The target is gamma-L-glutamyl-butirosin B gamma-glutamyl cyclotransferase from Bacillota.

Target sequence: MTKKIFVYGSLMEDLFNHEKYLKGKVISRKYARTKGELYHLTKCGYPAMIEGTDYICGELIEVCDYENTLKELDAMEHFFGEGNPNNEYNRKIIKVQLLDNGKEELANAYIYNAKDMLELKQNNPYIKNGDWRSFLEKKKLQIKALA

Starting binder sequence: MSDRERRREMDAEDFELFSKLIEGLESGKPYEEVKKAFGIIISFLLANDSPEFEEIAARFVEFDEKIAAGDYSREELKERVEELKRLVERLKRA

Backbone model:
């Protein structure tokens, strides 16, 4: 069983849920990617990974106090247990590839549980390069250009 | 599931970073000590496509740039900090 977590959204370094849930807990952090499709949930303010063949950029982390930390992340991600139809995200073990050396590792990740796949794709921007941090930086630049 | 649960609600812990930024500015901390808090707050506001969050984000971006440039009086800093406090109160009601 892996104790590593792949984060691709607000839990990434220097983002708001990292500050809230992971500050002072990260033992190691490495850039990684996984196969999938990434959407920005505009009304929620966080991203959604679903299965797919594109690449999603993120961070492979190890945390101290793993059991309690995972409980807090499960609660925040609304993962209530495997197979629960009310899950917002399902925690699954996925394969990720480290960007520095190309090695593949297993990690826990939160996969979006789309109740309506058409609604997801019609109402939320697709993040083509799979990089949610760069998506936010582009929004910042757009606001600066209008100021 | 309600629209409110799909929109991430802010709680008291979420506002802790806003409070730390404001306290740091009021106590005259150098920009390098508040820079990260500005960045995290701006990213949080921009993640939500609410017009109100985007409007508030624009004000934080402008303030971040002004403080980073260092070209302001003590009175200008005081006025901008009071504006940030009002923006935080708007967020609490959002």
């Amino acid at each position: 069983m892996t104790k590593k977590i792949f984060v691709y959204g607000s839990l990434m370094e220097d983002l708001f849920n990292h500050e809230k849930y992971l500050k002072g807990k990260v033992i190691s952090r490495k850039y990684a990617r996984t196969k999938g499709e990434l959407y920005h949930l505009t009304k929620c303010g966080y991203p959604a990974m679903i299965e797919g063949t594109d690449y999603i950029c993120g961070e492979l982390i190890e945390v101290c106090d793993y059991e309690n930390t995972l409980k807090e992340l499960d609660a925040m991600e609304h993962f209530f247990g495997e197979g629960n139809p009310n899950n917002e995200y399902n925690r699954k073990i996925i394969k990720v590839q480290l960007l520095d050396n190309g090695k593949e590792e297993l990690a826990n990740a939160y996969i979006y549980n789309a109740k309506d796949m058409l609604e997801l794709k019609q109402n939320n921007p697709y993040i083509k390069n799979g990089d949610w941090r760069s998506f936010l930086e582009k929004k910042k630049l757009q606001i600066k250009a209008l100021a | 599931m309600s629209d409110r649960e799909r929109r991430r609600e802010m709680d008291a812990e979420d506002f802790e970073l806003f409070s730390k930024l404001i306290e740091g500015l009021e106590s005259g901390k150098p920009y390098e000590e508040v820079k990260k808090a500005f960045g995290i707050i701006i990213s949080f506001l921009l993640a939500n496509d609410s017009p109100e969050f985007e409007e508030i984000a624009a004000r934080f971006v402008e303030f971040d740039e002004k403080i980073a440039a260092g070209d302001y009086s003590r009175e200008e800093l005081k006025e901008r900090v009071e504006e940030l406090k009002r923006l935080v109160e708007r967020l609490k009601r959002a």

All structures and binding changes described here are computed predictions, not measurements.

## Round 1: positions 5, 7, 11 and 49

Q: Can the p.Glu5Asp/p.Arg7Met/p.Asp11Glu/p.Asp49Lys variant out-bind the starting design in the prediction?

A: No, it falls far short. All four mutations lie in binder loops. Position 5 makes no lasting contact either way, and Met7 grazes the target's Lys43 but no longer Cys44. Glu11 loses the salt bridge to target Lys20, while Lys49 stays against target Thr42 without the former backbone hydrogen bond. Either loss could matter, but the blame cannot be assigned.

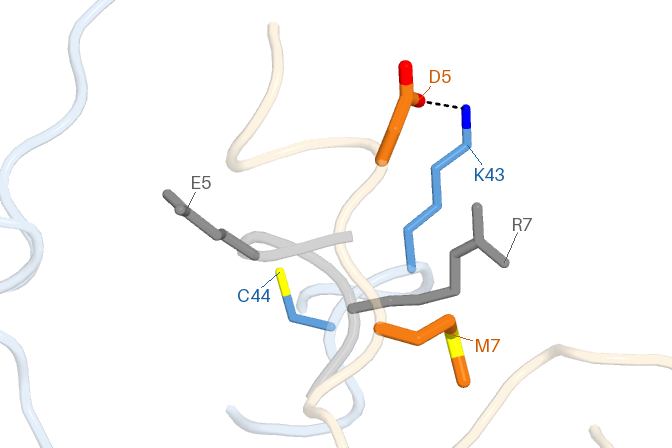
Binder mutations p.Arg7Met/p.Glu5Asp with target Lys43 and Cys44, showing old side chains in gray, new ones in orange and target residues in blue. Dashes in these pictures mark polar contacts in a single prediction; a bond that most other predictions lack is treated as absent in the text.

## Round 2: position 58

Q: Is p.Ala58Met predicted to weaken binding?

A: No, binding looks unaffected. In the binder's third helix, methionine rests against target Ile143, which alanine only brushed. The pairing is suitably hydrophobic, but the extra contact brings no clear gain, so Ala58 stays.

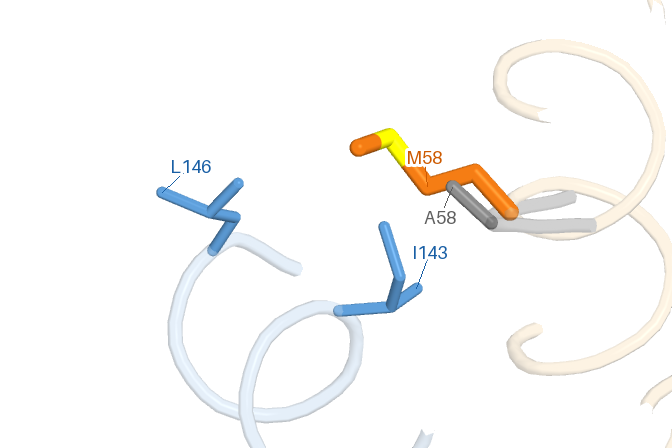
Mutation p.Ala58Met with target Ile143 and Leu146.

## Round 3: position 7

Q: How would you sum up the predicted effect of p.Arg7Tyr?

A: Enhanced binding, making this the best design so far. Arginine in this binder loop only skimmed target Lys43 and Cys44, whereas tyrosine lies against Lys43. The binder's Arg8 also gains a backbone hydrogen bond with Lys43 and settles against Cys44. A neutral ring plausibly suits lysine's hydrocarbon stem better than another positive side chain does.

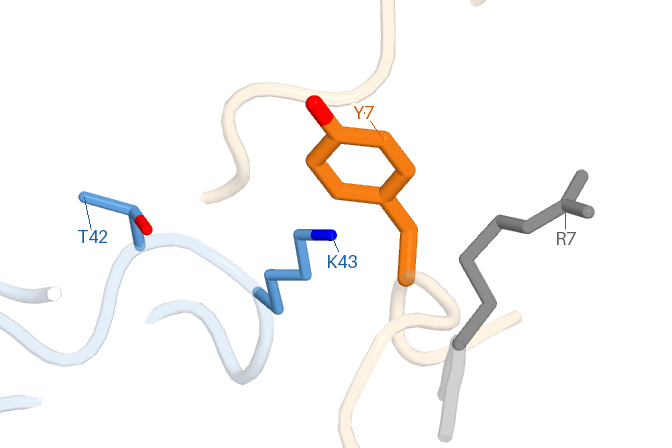
Mutation p.Arg7Tyr with target Thr42 and Lys43, the old binder laid onto the new pose.

## Round 4: positions 39, 43, 49 and 54

Q: Is p.Gly39Thr/p.Ser43Ala/p.Asp49Gly/p.Glu54Thr a predicted upgrade or downgrade?

A: An upgrade, and all four mutations join Tyr7 in the best design so far. In the binder's second helix, Thr39 brushes target Asp14, and Ala43 nestles against Phe16, which serine only grazed. Gly49 in the loop gives up a backbone hydrogen bond to target Thr42 and a salt bridge to Lys139. Thr54 in the third helix trades another Lys139 bridge for contact with Ile143. The binder's Lys36 also loses its bridge to target Asp14.

Closer nonpolar contact may outweigh these exposed charge pairs, though no single mutation can take the credit.

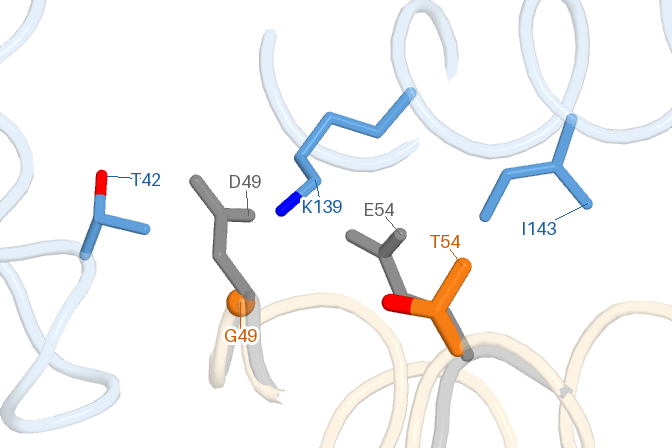
Mutations p.Asp49Gly/p.Glu54Thr with target Thr42, Lys139 and Ile143.

## Round 5: position 39

Q: Can the p.Thr39Gly variant out-bind the best design so far in the prediction?

A: No, it ties. Restoring glycine in the second helix removes the faint contact with target Asp14, and the binder's Ala43 eases off target Phe16. Thr39 is kept, but it seems unnecessary for the previous gain.

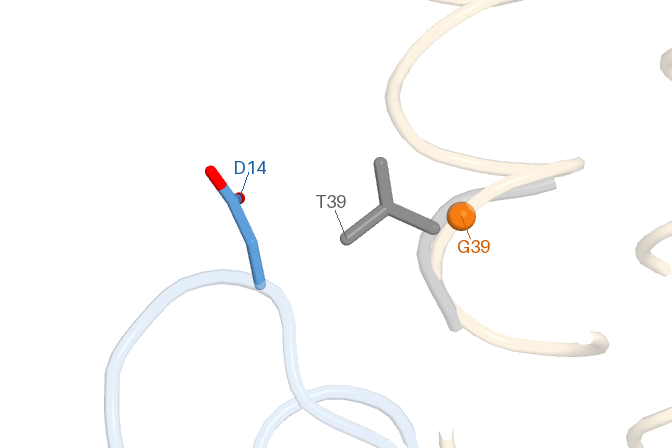
Mutation p.Thr39Gly with target Asp14.

## Round 6: position 65

Q: Is p.Glu65Gln expected to weaken binding?

A: No, binding looks unaffected. Glu65, in the binder's third helix, both leans on target Lys144 and forms a salt bridge with it. Neutral glutamine keeps the contact without the bridge, suggesting that the charge is dispensable. Glu65 stays.

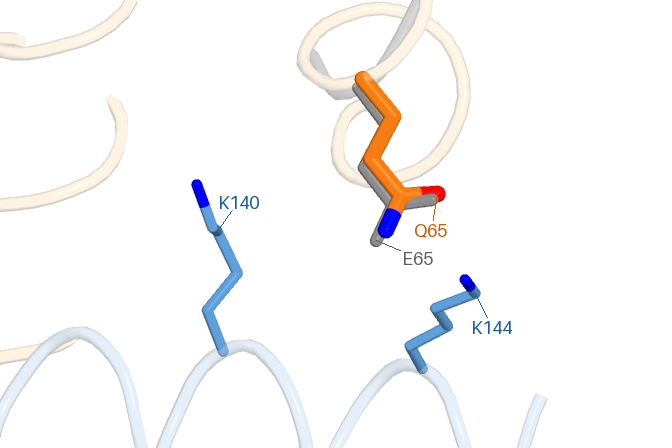
Mutation p.Glu65Gln with target Lys140 and Lys144.

## Round 7: position 13

Q: What is the predicted consequence of p.Glu13Tyr?

A: Reduced binding. Glu13, in the binder's first helix, hydrogen-bonds to target Tyr21. Tyrosine instead bonds to the backbone of target Glu19 and leans on Lys20. Meanwhile, the binder's Leu17 loses contact with target Phe16 and Lys20, and its Ala43 with Phe16. The bulky ring may make its own contacts at its neighbors' expense.

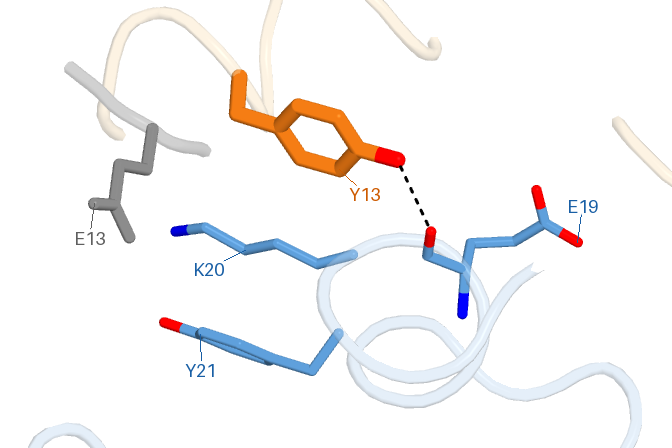
Mutation p.Glu13Tyr with target Glu19, Lys20 and Tyr21.

## Round 8: positions 3, 39, 44 and 46

Q: Is p.Asp3Phe/p.Thr39Ile/p.Phe44Leu/p.Leu46Lys a predicted upgrade or downgrade?

A: A steep downgrade. The variant cannot be placed reliably on the target, so only the old contacts offer clues. Asp3, in a loop, had no stable partner, and Thr39 only brushed target Asp14. Further along the second helix, Phe44 met target Phe16, and Leu46 lay against Lys140 and Ile143. Losing an aromatic partner or adding positive charge among target lysines could hurt, but neither is tested alone.

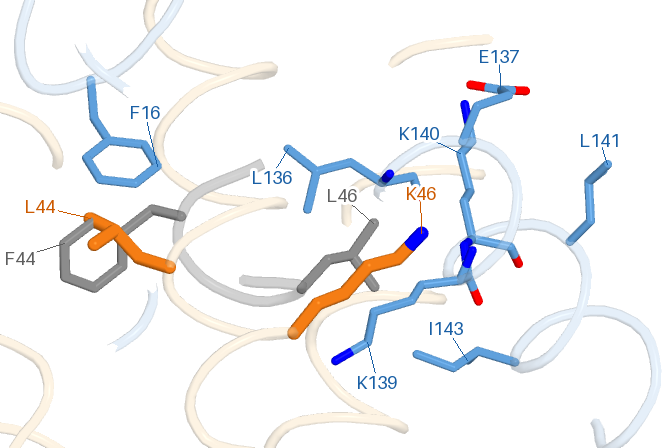
Mutations p.Leu46Lys/p.Phe44Leu with target residues including Phe16, Lys139, Lys140 and Ile143, the variant laid onto the earlier design's pose.

## Round 9: position 48

Q: Can the p.Asn48Asp variant out-bind the best design so far in the prediction?

A: No, it falls short. Asn48, in the loop after the binder's second helix, lightly touches the target from Thr42 to Gly45. Aspartate grazes only Thr42 and Gly45. Elsewhere, binder Arg8 and Glu13 lose their hydrogen bonds to target Lys43 and Tyr21. A charge that finds no partner may unsettle the fit.

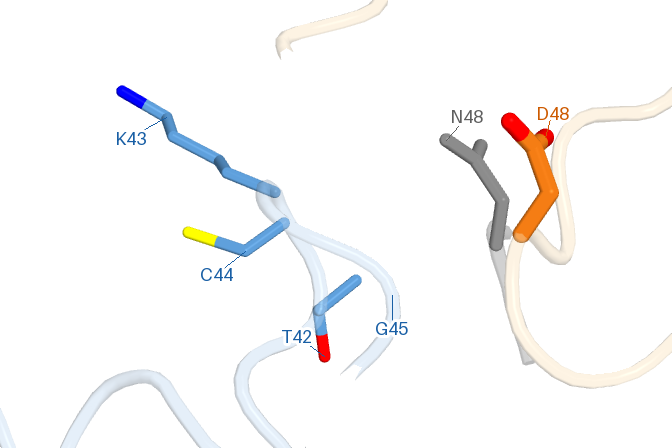
Mutation p.Asn48Asp with target Thr42, Lys43, Cys44 and Gly45.

## Round 10: position 48

Q: Is p.Asn48Gly predicted to weaken binding?

A: No, binding looks unaffected, and Asn48 stays. Glycine keeps the same light contacts as aspartate, with target Thr42 and Gly45. Binder Tyr7 loosens from target Lys43, while binder Leu46 gains contact with Leu136 and Lys139. Since the side chain can go altogether, aspartate's cost probably comes from its charge rather than from losing the amide.

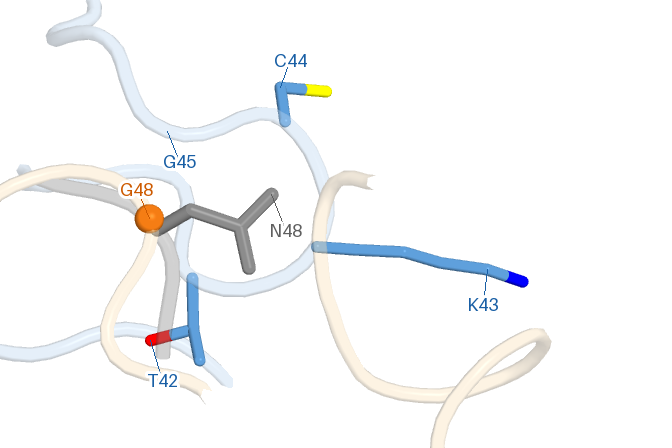
Mutation p.Asn48Gly with target Thr42, Lys43, Cys44 and Gly45.

## Round 11: position 65

Q: How would you sum up the predicted effect of p.Glu65Ser?

A: Essentially unaltered binding, so Glu65 remains. Serine replaces the salt bridge and close contact with a hydrogen bond to target Lys144. A short, neutral polar group apparently serves about as well on this part of the third helix.

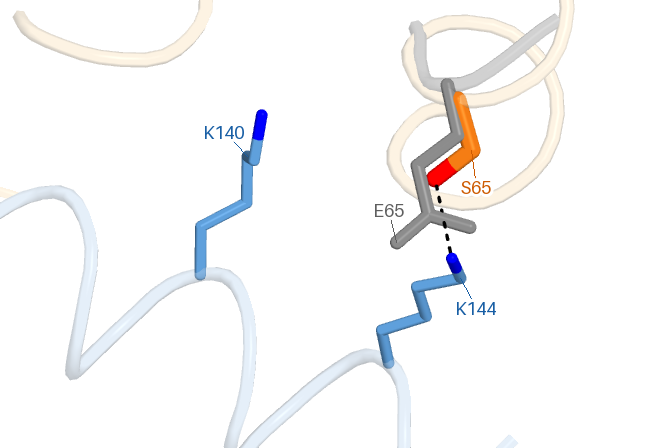
Mutation p.Glu65Ser with target Lys140 and Lys144.

## Round 12: positions 4, 5, 46 and 48

Q: Is p.Arg4Tyr/p.Glu5Leu/p.Leu46Thr/p.Asn48Thr a predicted upgrade or downgrade?

A: A large downgrade. Binder loop positions 4 and 5 lose their faint contacts with target Lys43. Thr46 keeps the backbone hydrogen bond to target Lys139 and still meets Lys140 and Ile143, while Thr48 remains peripheral. Elsewhere, binder Glu13, Ala43 and Val61 lose contacts with target Tyr21, Phe16 and Lys140, respectively. Threonine offers less hydrophobic surface than leucine, but the contacts do not single out a cause.

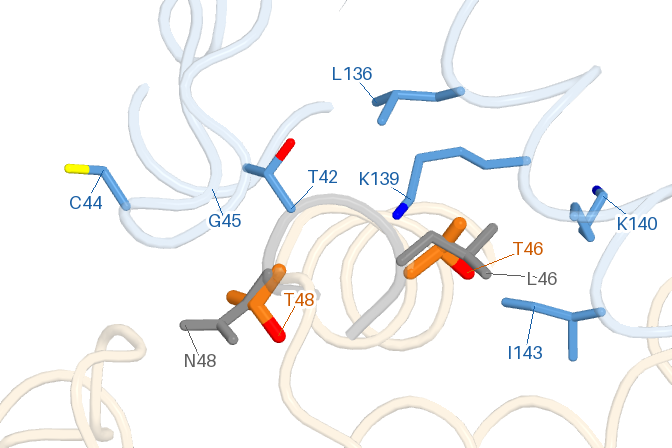
Mutations p.Leu46Thr/p.Asn48Thr with target residues including Thr42, Gly45, Lys139, Lys140 and Ile143.

## Round 13: position 21

Q: Can the p.Leu21Lys variant out-bind the best design so far in the prediction?

A: No, it falls well short. Leu21, in the binder's first helix, only skimmed target Glu19. Lysine forms a salt bridge there but also approaches the like-charged target Lys23. The binder shifts, losing the contacts of Tyr7 and Arg8 with target Lys43 and of Glu13 with Tyr21. The new bridge seems a poor trade for that rearrangement.

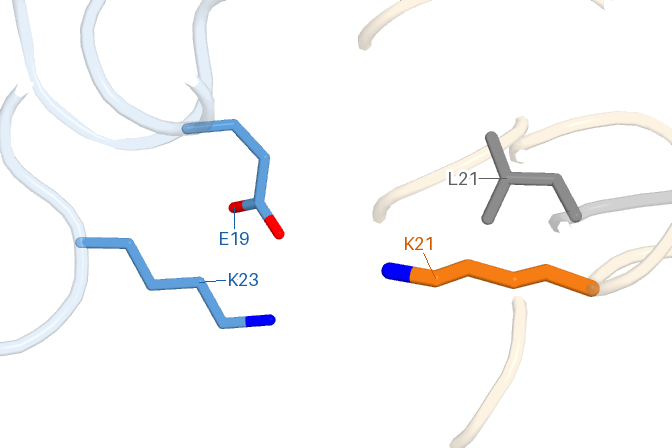
Mutation p.Leu21Lys with target Glu19 and Lys23, the old binder laid onto the new pose.

## Round 14: position 6

Q: Is p.Arg6Glu expected to weaken binding?

A: No, binding looks unaffected, and Arg6 stays. Either residue in this binder loop merely grazes target Lys43, which may be why reversing the charge matters little. New contacts from binder Ser2 to target Tyr112 and Leu120 bring no clear benefit.

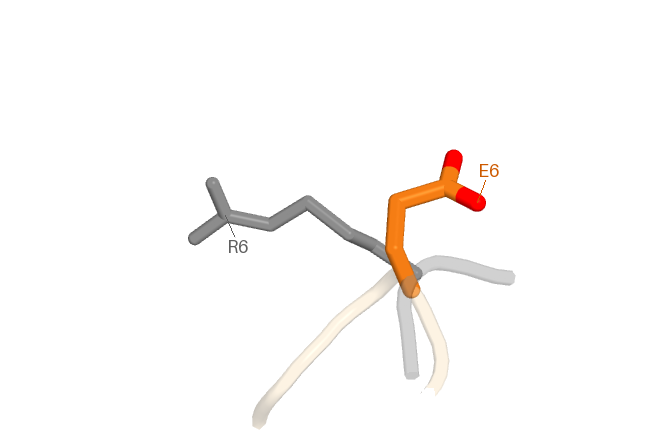
Mutation p.Arg6Glu, with no target residue close enough to be drawn.

## Round 15: position 65

Q: What is the predicted consequence of p.Glu65Pro?

A: Reduced binding. Proline has no lasting contact with target Lys144, which glutamate, glutamine and serine all engage. It also lacks the backbone hydrogen that a helix relies on, so the cost may reflect lost contact, strain in the binder's third helix, or both.

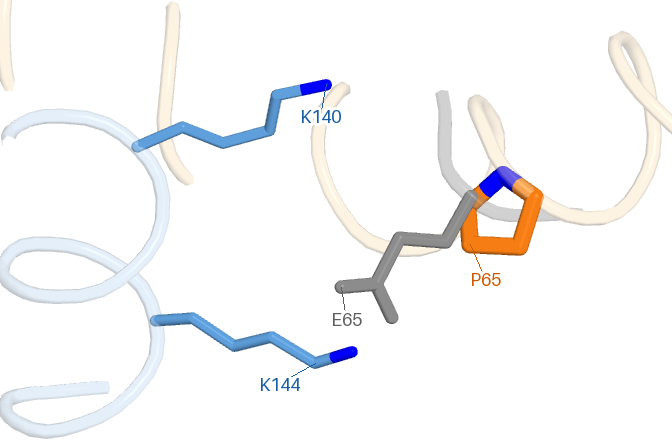
Mutation p.Glu65Pro with target Lys140 and Lys144.

## Round 16: positions 13, 14, 40 and 65

Q: Is p.Glu13Lys/p.Asp14Tyr/p.Ile40Phe/p.Glu65Lys a predicted upgrade or downgrade?

A: A severe downgrade, with no trustworthy placement on the target. The mutations span all three binder helices, removing the acids that paired with target Tyr21, Lys20 and Lys144 and enlarging the residue that faces Leu15 and Phe16. Repulsion from the target's lysines and crowding are both plausible, but cannot be separated here.

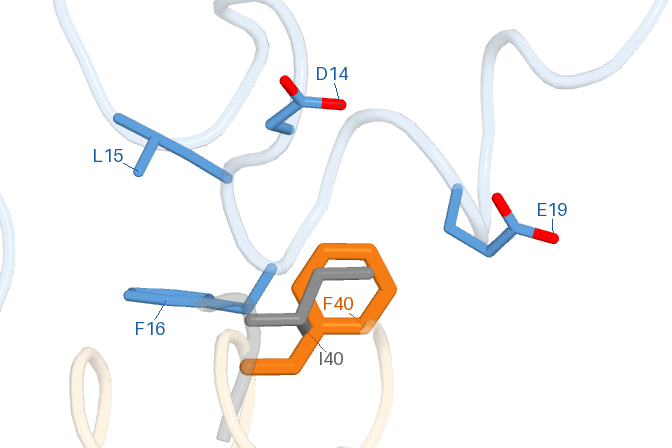
The p.Ile40Phe mutation from this variant with target Asp14, Leu15, Phe16 and Glu19.

## Round 17: position 40

Q: Can the p.Ile40Phe variant out-bind the best design so far in the prediction?

A: No, it falls far short. Ile40, in the binder's second helix, fits against target Asp14, Leu15, Phe16 and Glu19. Phenylalanine keeps the others but loses Phe16. Binder Leu17 also parts from target Phe16 and Glu19, and binder Glu13 from Tyr21. The ring is probably too bulky for this spot, which may account for part of the previous round's drop.

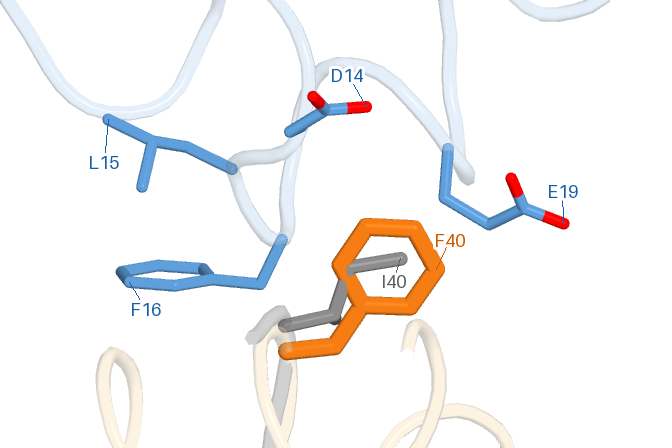
Mutation p.Ile40Phe with target Asp14, Leu15, Phe16 and Glu19.

## The resulting design

The best design overall comes from round 4 and carries p.Arg7Tyr/p.Gly39Thr/p.Ser43Ala/p.Asp49Gly/p.Glu54Thr. It is predicted to bind better than the starting design, with a confidently modelled interface.

Final sequence: MSDRERYREMDAEDFELFSKLIEGLESGKPYEEVKKAFTIIIAFLLANGSPEFTEIAARFVEFDEKIAAGDYSREELKERVEELKRLVERLKRA

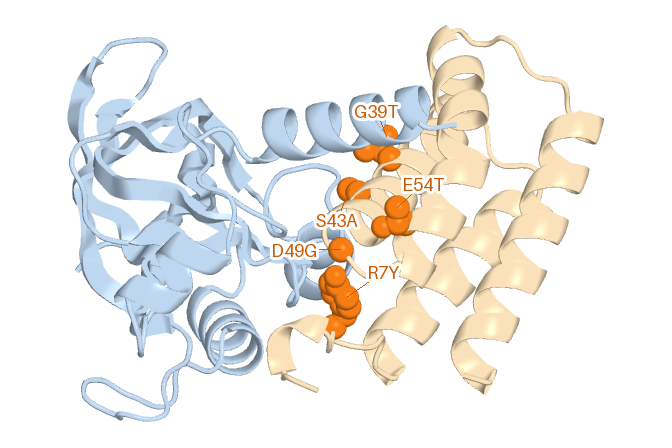
The final complex, with the target in pale blue, the binder in pale orange and side chains that differ from the start as orange spheres.

## What the target wants

The predictions favor a close nonpolar fit around target Phe16, supplied by binder Leu17, Ile40, Ala43, Phe44 and Ala47. Ala47 also meets target Gly45 and Trp132 and bonds to His40 through its backbone. On the target helix bearing Lys140, Ile143 and Lys144, the contacts come from the nonpolar surfaces of binder Leu46, Thr54 and Val61. Most of these positions are not tested alone, so their roles are inferred from the structures.

Around the edges, the predictions favor tyrosine at binder position 7, lying against target Lys43 beside Arg8's backbone hydrogen bond. They also favor keeping Glu13 toward target Tyr21, while binder Asp14 pairs with target Lys20. Position 65 accepts a charged or neutral polar partner for target Lys144, and positions 6, 39, 48 and 58 show some latitude.

The changes to avoid in the binder are phenylalanine at 40, tyrosine at 13, lysine at 21, aspartate at 48 and proline at 65. On this target, preserving the overall fit is predicted to matter more than adding a salt bridge.